Side-chain changes in a minibinder against an Escherichia coli sigma-54 factor interaction domain

A largely helical protein surface that mixes greasy and charged side chains poses a problem of compensation: a binder must cover nonpolar patches without stranding polar groups away from water. The target here was a sigma-54 factor interaction domain-containing protein from Escherichia coli, possibly a single domain of it, and the binder was a 65-residue, three-helix miniprotein. All structures and binding outcomes were computed, and none was measured in the laboratory.

Target sequence: MVSLNIPPLRQRREDIPELFYWFASQAAQKYNRPLPDISPMLLAWLQSQSWPGNVRELKHNAERFVLGLLTHHQPVPMTQQEESGLTACIDAFEKKLIEDMLRQTEGQVSLTARLLQLPRKTLYDKLNKHQIQPQVYRPESSS

Starting binder: QSLFERVARYLYRLVRRLARRKGRSTREARRAYREARYYYRNGLASMYSAPRIFRRLYIRIARAQ

The two are predicted to dock like this:
Amino acid sequence: MVSLNIPPLRQRREDIPELFYWFASQAAQKYNRPLPDISPMLLAWLQSQSWPGNVRELKHNAERFVLGLLTHHQPVPMTQQEESGLTACIDAFEKKLIEDMLRQTEGQVSLTARLLQLPRKTLYDKLNKHQIQPQVYRPESSS
Amino acid sequence: QSLFERVARYLYRLVRRLARRKGRSTREARRAYREARYYYRNGLASMYSAPRIFRRLYIRIARAQ
Repeated sequence: MVSLNIPPLRQRREDIPELFYWFASQAAQKYNRPLPDISPMLLAWLQSQSWPGNVRELKHNAERFVLGLLTHHQPVPMTQQEESGLTACIDAFEKKLIEDMLRQTEGQVSLTARLLQLPRKTLYDKLNKHQIQPQVYRPESSS
Repeated sequence: QSLFERVARYLYRLVRRLARRKGRSTREARRAYREARYYYRNGLASMYSAPRIFRRLYIRIARAQ
């Protein structure tokens, strides 16, 4: 009896990094190429995919990764709604950036403005725009 | 150009400008930009991976002395 009933990768996501390393190592040896560094960004992305082609698809991606020849993924031009999409993406980035900086400055708006190189008034306008309350990031007891 | 490439270029330029104002190397920002484009074009990264990386890089540079 062969173990051909392997569960889908989406049900065993913790296995994906080891499997990808294994396939990439095999491909590096097969094609006589060095094994490229696998970044944390790549690992996170690999684990987030649905993998409809299961292990076979993961293996193909690892081989393409090693070969550096993931050919012709040409970006397709987006519709005119791309301009509103760009603005939305930049606004989301701005919101997350301000939130992270407030978290690291423990809610100090003046320090946050200095680090972001913004006038204090401009930062307050952005806080209102993004509905960010800096007091959420301050220590609970009046330190 | 795709939405991803426009967003990534904008964020790269933002981080690069900060690094220059702080007198720090821009090489890390350029490397992050090249890697994000490589992974995206090869189907190995989502649209949202680049903003996360550039955000963390921005904050690290901003807090550096």

Each variant made one change to the running best, initially the starting binder, and was compared with it.

(1) G43M replaced a binder loop glycine that grazed target Trp45 and His73. The variant was predicted to be strongly affinity-lowering. No reliable binding pose emerged, perhaps because the loop needed the backbone freedom or small size of glycine.

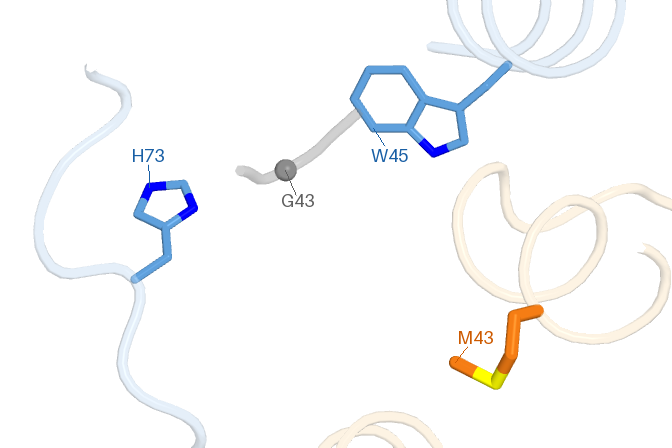
G43M overlaid on the earlier pose near target Trp45 and His73, with the old side chain gray, the new one orange and target residues blue. The close-ups each come from a single predicted structure, whose polar contacts are dashed; the description keeps to bonds found in a majority of the models.

(2) S49A removed a hydroxyl from helix 3, where serine lightly touched target Met41 and Trp45. The model rated it affinity-neutral, and it was not kept. Alanine made no stable contact, suggesting that the hydroxyl had contributed little. Elsewhere, binder Arg41 gained a backbone hydrogen bond with target Thr71, while binder Tyr39 left target Met41.

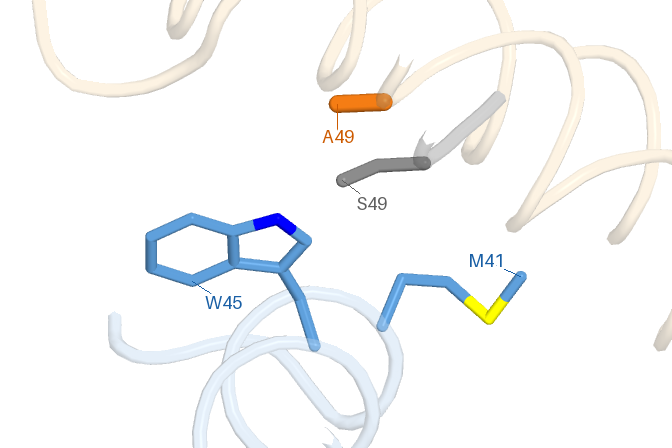
S49A with target Met41 and Trp45.

(3) R55K altered a helix 3 arginine that lay against target Phe93, Lys96, Leu97 and Asp100, forming a salt bridge with the last. Predicted binding moved steeply downward. The complex could not be placed with confidence, so positive charge alone apparently could not replace arginine's reach and flat guanidinium group.

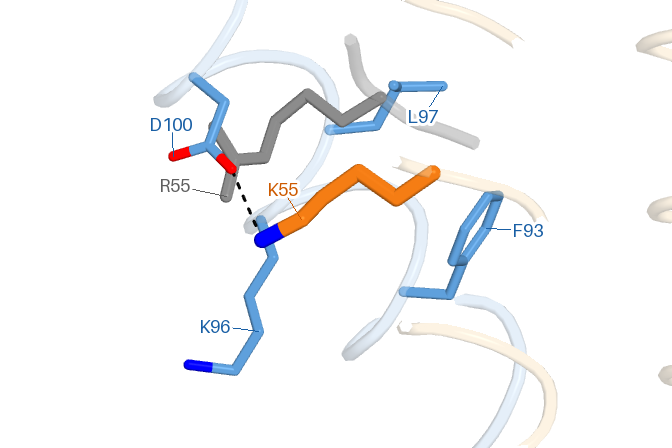
R55K with target Phe93, Lys96, Leu97 and Asp100.

(4) F54E put a carboxylate in place of a helix 3 ring that only brushed target Phe93. The variant was modelled as severely affinity-lowering. It had no dependable pose, plausibly because a charge was costly beside this aromatic surface or against the binder's own core.

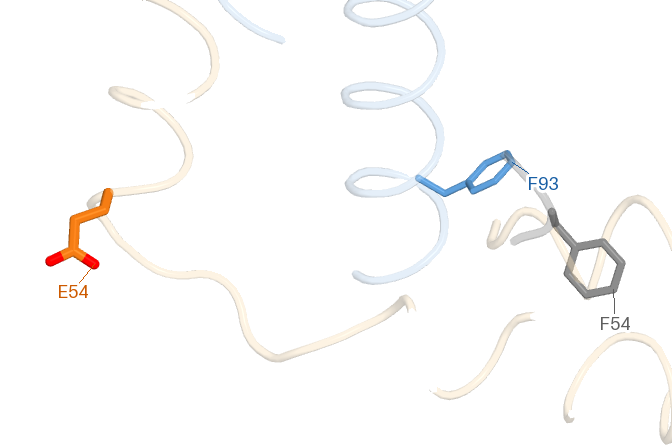
F54E overlaid on the earlier pose near target Phe93.

(5) S46L enlarged a binder loop serine in marginal contact with target Trp45. The prediction was a large reduction in affinity. No convincing complex formed. So faint an original contact did not explain the loss, although leucine may have disturbed the loop.

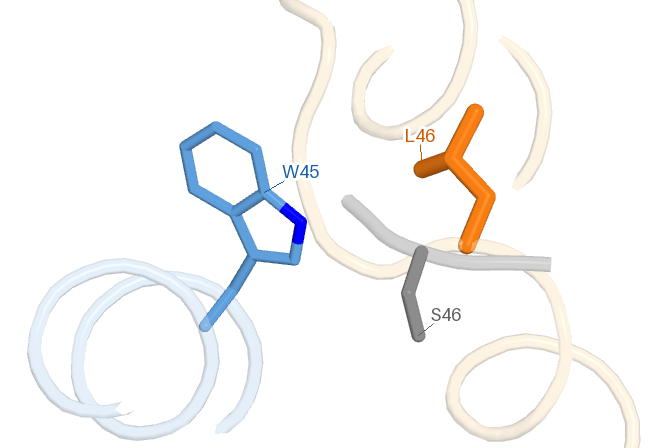
S46L overlaid on the earlier pose near target Trp45.

(6) R55Q substituted a neutral amide for the arginine that spanned target Phe93, Lys96 and Leu97 and paired with Asp100. The computed direction of binding was sharply downward. The pose was again uncertain. Together with the lysine result, this suggested that the site needed arginine's shape and charge in combination.

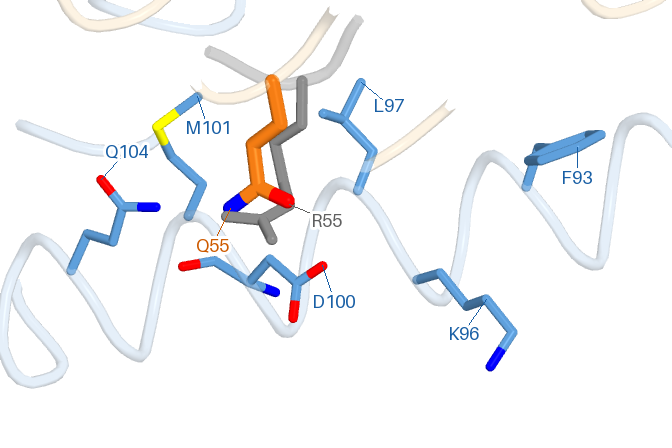
R55Q with target Phe93, Lys96, Leu97, Asp100, Met101 and Gln104.

(7) A45R lengthened a binder loop alanine that rested on target Trp45. The variant was predicted to be affinity-preserving and was not adopted. Arginine found no lasting partner, the binder shifted, and its Tyr39 lost target Met41, implying that these contacts were dispensable.

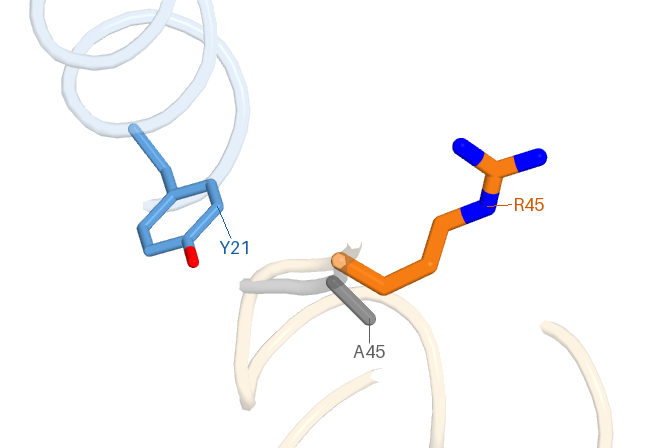
A45R near target Tyr21, with the old binder overlaid on the new pose.

(8) L14Q made polar a helix 1 leucine that pressed against target Phe93. The model judged it heavily affinity-reducing. No trustworthy pose remained, probably because an amide gave up water on burial without matching leucine's nonpolar contact with the ring.

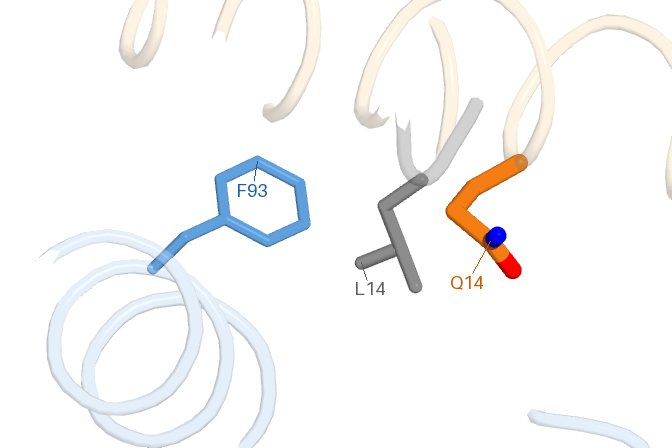
L14Q with target Phe93.

(9) I59V trimmed one carbon from a helix 3 isoleucine seated on target Leu97, Asp100 and Met101. Predicted binding went down. The placement became uncertain, suggesting that the full side chain was needed to fill this space.

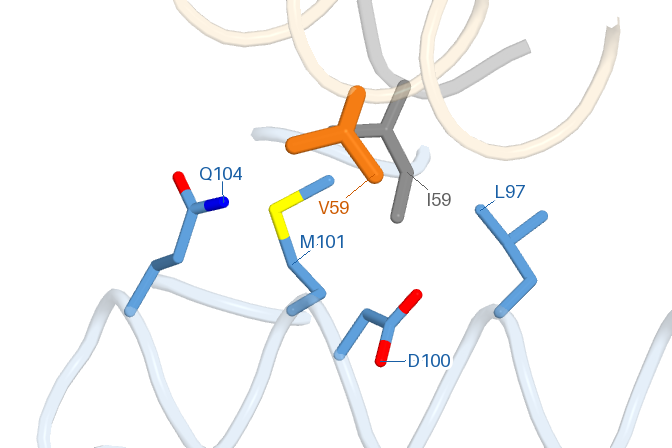
I59V with target Leu97, Asp100, Met101 and Gln104.

(10) I59A cut the same isoleucine, with its contacts to target Leu97, Asp100 and Met101, back to a methyl group. The variant was computed to be strongly affinity-lowering. It too lacked a reliable pose, and the progression from isoleucine through valine to alanine pointed to a need for nonpolar volume.

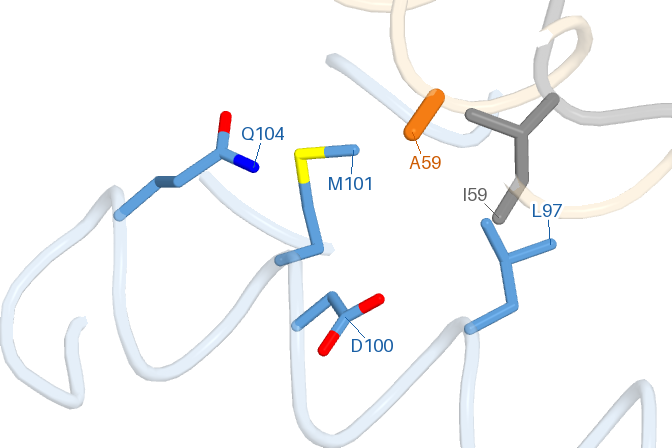
I59A with target Leu97, Asp100, Met101 and Gln104.

(11) S49Y placed an aromatic ring where binder Ser49 had skimmed target Met41 and Trp45. The model rated it affinity-enhancing, and it became the running best. Tyrosine held no consistent target contact, the pose moved, and binder Tyr39 left target Met41. The contacts did not explain the gain, though bulk that alanine lacked may have favored the new placement.

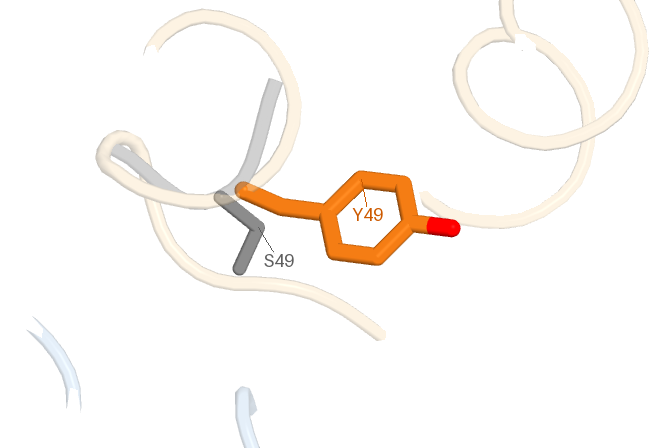
S49Y, with the old binder overlaid on the new pose and no target residue close enough to draw.

(12) V7S exchanged a helix 1 valine, nestled against target Leu86 and Cys89, for a small polar residue. The predicted trend in binding was steeply downward. No secure pose was found, presumably because serine covered this greasy patch poorly.

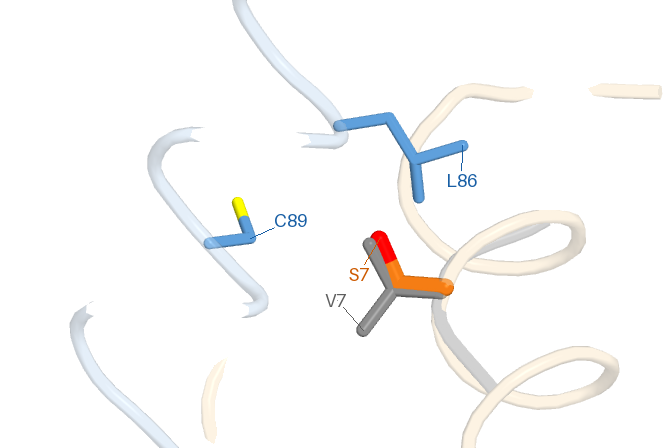
V7S overlaid on the earlier pose near target Leu86 and Cys89.

(13) P51Y replaced a helix 3 proline that scarcely reached target Phe93. The variant was predicted to be affinity-lowering. Yet tyrosine lay against target Cys89, Ala92 and Phe93 and hydrogen-bonded to the Cys89 backbone. In the shifted pose, binder Leu3, Arg6 and Phe54 also gained contacts. These additions left the decline unexplained, although proline may have helped to set the start of the helix.

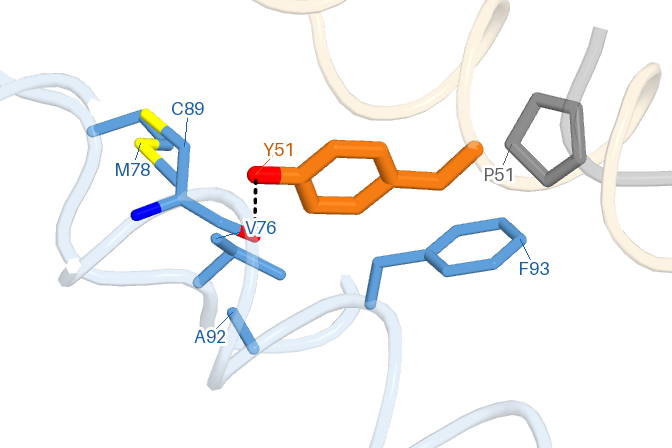
P51Y with target Val76, Met78, Cys89, Ala92 and Phe93.

(14) L11M swapped a helix 1 leucine on target Phe93 for an unbranched side chain. The computed effect was a reduction in affinity. Methionine still met Phe93, and as the pose moved, binder Tyr38 hydrogen-bonded to target Tyr31 and binder Tyr39 reached target Leu67 and Leu69. The contacts gave no clear reason, but the more flexible methionine may have fitted less snugly.

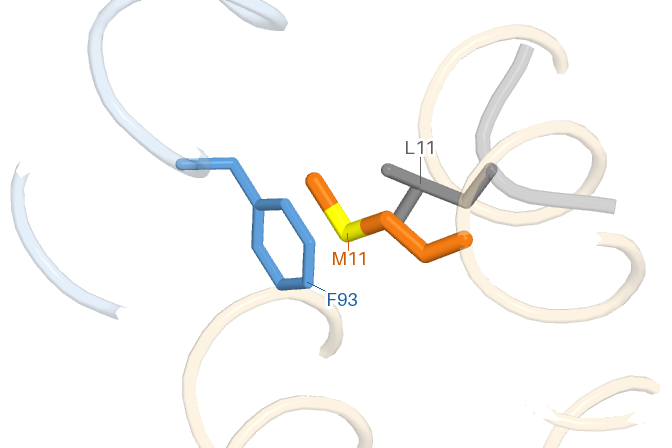
L11M with target Phe93.

(15) Y58W enlarged a helix 3 ring that leaned on target Leu97. Modelled binding fell sharply. Tryptophan kept Leu97 and added target Leu116, while the repositioned binder brought Leu11 to target Ile90 and Leu18 to target Gln117. Binder Arg63 traded its hydrogen bond and packing with target Gln104 for contact with target Leu115. The indole may have been too large to preserve the seating of helix 3.

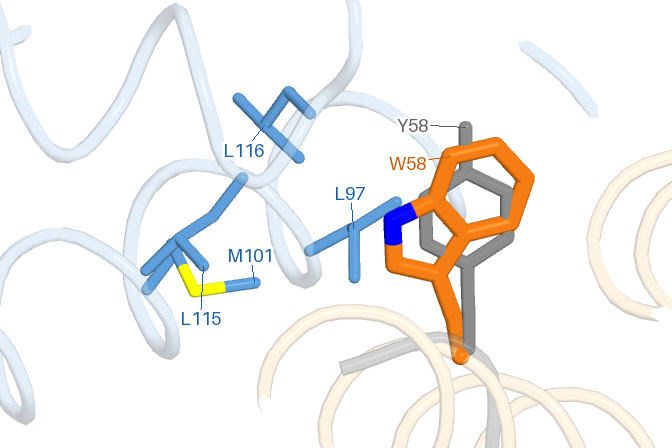
Y58W with target Leu97, Met101, Leu115 and Leu116, the old binder overlaid on the new pose.

(16) L18F introduced a ring in helix 1, where leucine had only just reached target Gln117. The variant was predicted to be strongly affinity-enhancing and became the running best, retaining S49Y. Phenylalanine covered target Leu116 and Gln117, probably filling space that leucine had left open. The pose adjusted, bringing binder Leu11, Lys22 and Tyr39 against target Ile90, Gln117 and Leu69, respectively.

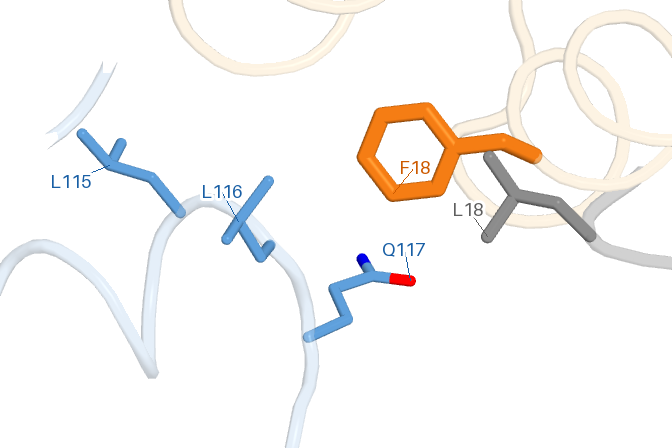
L18F with target Leu115, Leu116 and Gln117.

(17) Y10H put a smaller, more polar ring in place of a helix 1 tyrosine lying on target Ile90. The model scored it as affinity-neutral, and tyrosine was retained. Histidine only grazed Ile90, and in the altered pose binder Leu3, Leu14 and Tyr49 lost target Gly85, Phe93 and Leu69, respectively. A salt bridge gained between binder Arg6 and target Glu83 may have offset these losses.

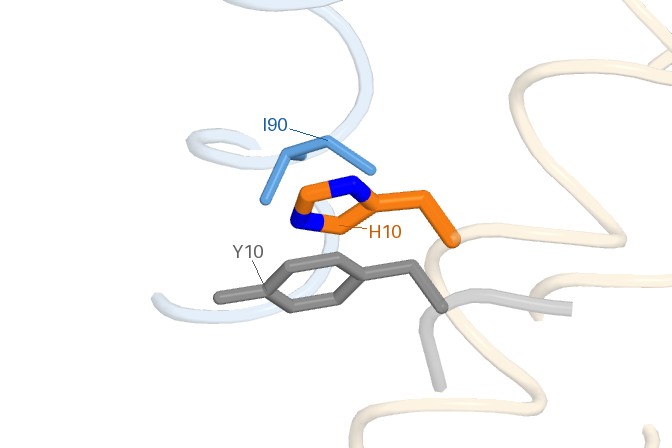
Y10H with target Ile90.

(18) R63L removed the charge from a helix 3 residue that both touched and hydrogen-bonded to target Gln104. Predicted binding moved upward, and the variant became the running best. Leucine kept the packing without the hydrogen bond, and binder Leu44 gained contact with target His60. A compact nonpolar group may have suited this edge, close to target Met101 and Leu115, better than a flexible cation.

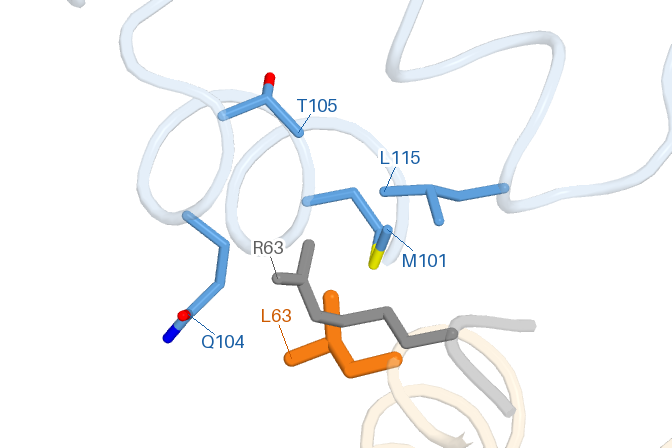
R63L with target Met101, Gln104, Thr105 and Leu115.

(19) F54V shrank the binder phenylalanine that by then sat against target Phe93. The variant was modelled as affinity-lowering. Valine still touched Phe93, but the pose moved, with binder Arg6 gaining target Leu86 and binder Leu44 losing target His60. Taken with the glutamate result, this suggested that both nonpolar character and size mattered.

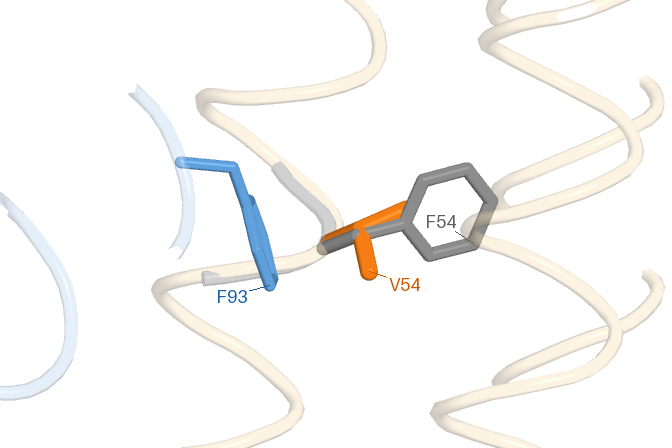
F54V with target Phe93, the old binder overlaid on the new pose.

The best design overall carried S49Y, L18F and R63L. It had a confidently modelled interface and was predicted to bind far better than the starting binder.

Final binder: QSLFERVARYLYRLVRRFARRKGRSTREARRAYREARYYYRNGLASMYYAPRIFRRLYIRIALAQ

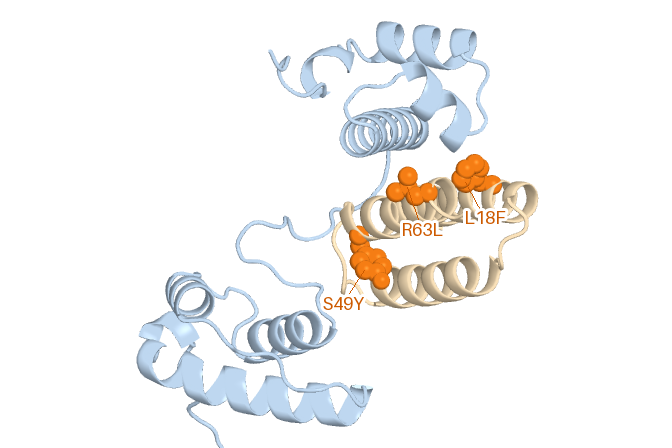
The final complex, with the target pale blue, the binder pale orange and side chains differing from the start as orange spheres.

The predictions favored a binder that covered the target's nonpolar stripe from Leu86 to Met101 with closely fitting side chains. Binder helix 1 supplied Val7 against target Leu86 and Cys89, Leu11 and Leu14 against target Phe93, and an aromatic Phe18 against target Leu116 and Gln117. Binder helix 3 supplied Phe54 against target Phe93, Tyr58 against target Leu97 and Leu116, and a full-sized Ile59 against target Leu97 and Met101. Arginine was preferred at binder position 55, where it paired with target Asp100, and leucine at 63, beside target Gln104. Tyrosine was favored at binder position 49 and lay on target Leu69 in the final model, while positions 10 and 45 each tolerated the substitution tried.

The predictions disfavored polar groups at binder positions 7, 14 and 54, smaller side chains at 54 and 59, lysine or glutamine at 55, and the bulky replacements tried at loop positions 43 and 46. They also disfavored methionine at 11, tyrosine at 51 and tryptophan at 58, all of which added contacts yet lowered predicted affinity.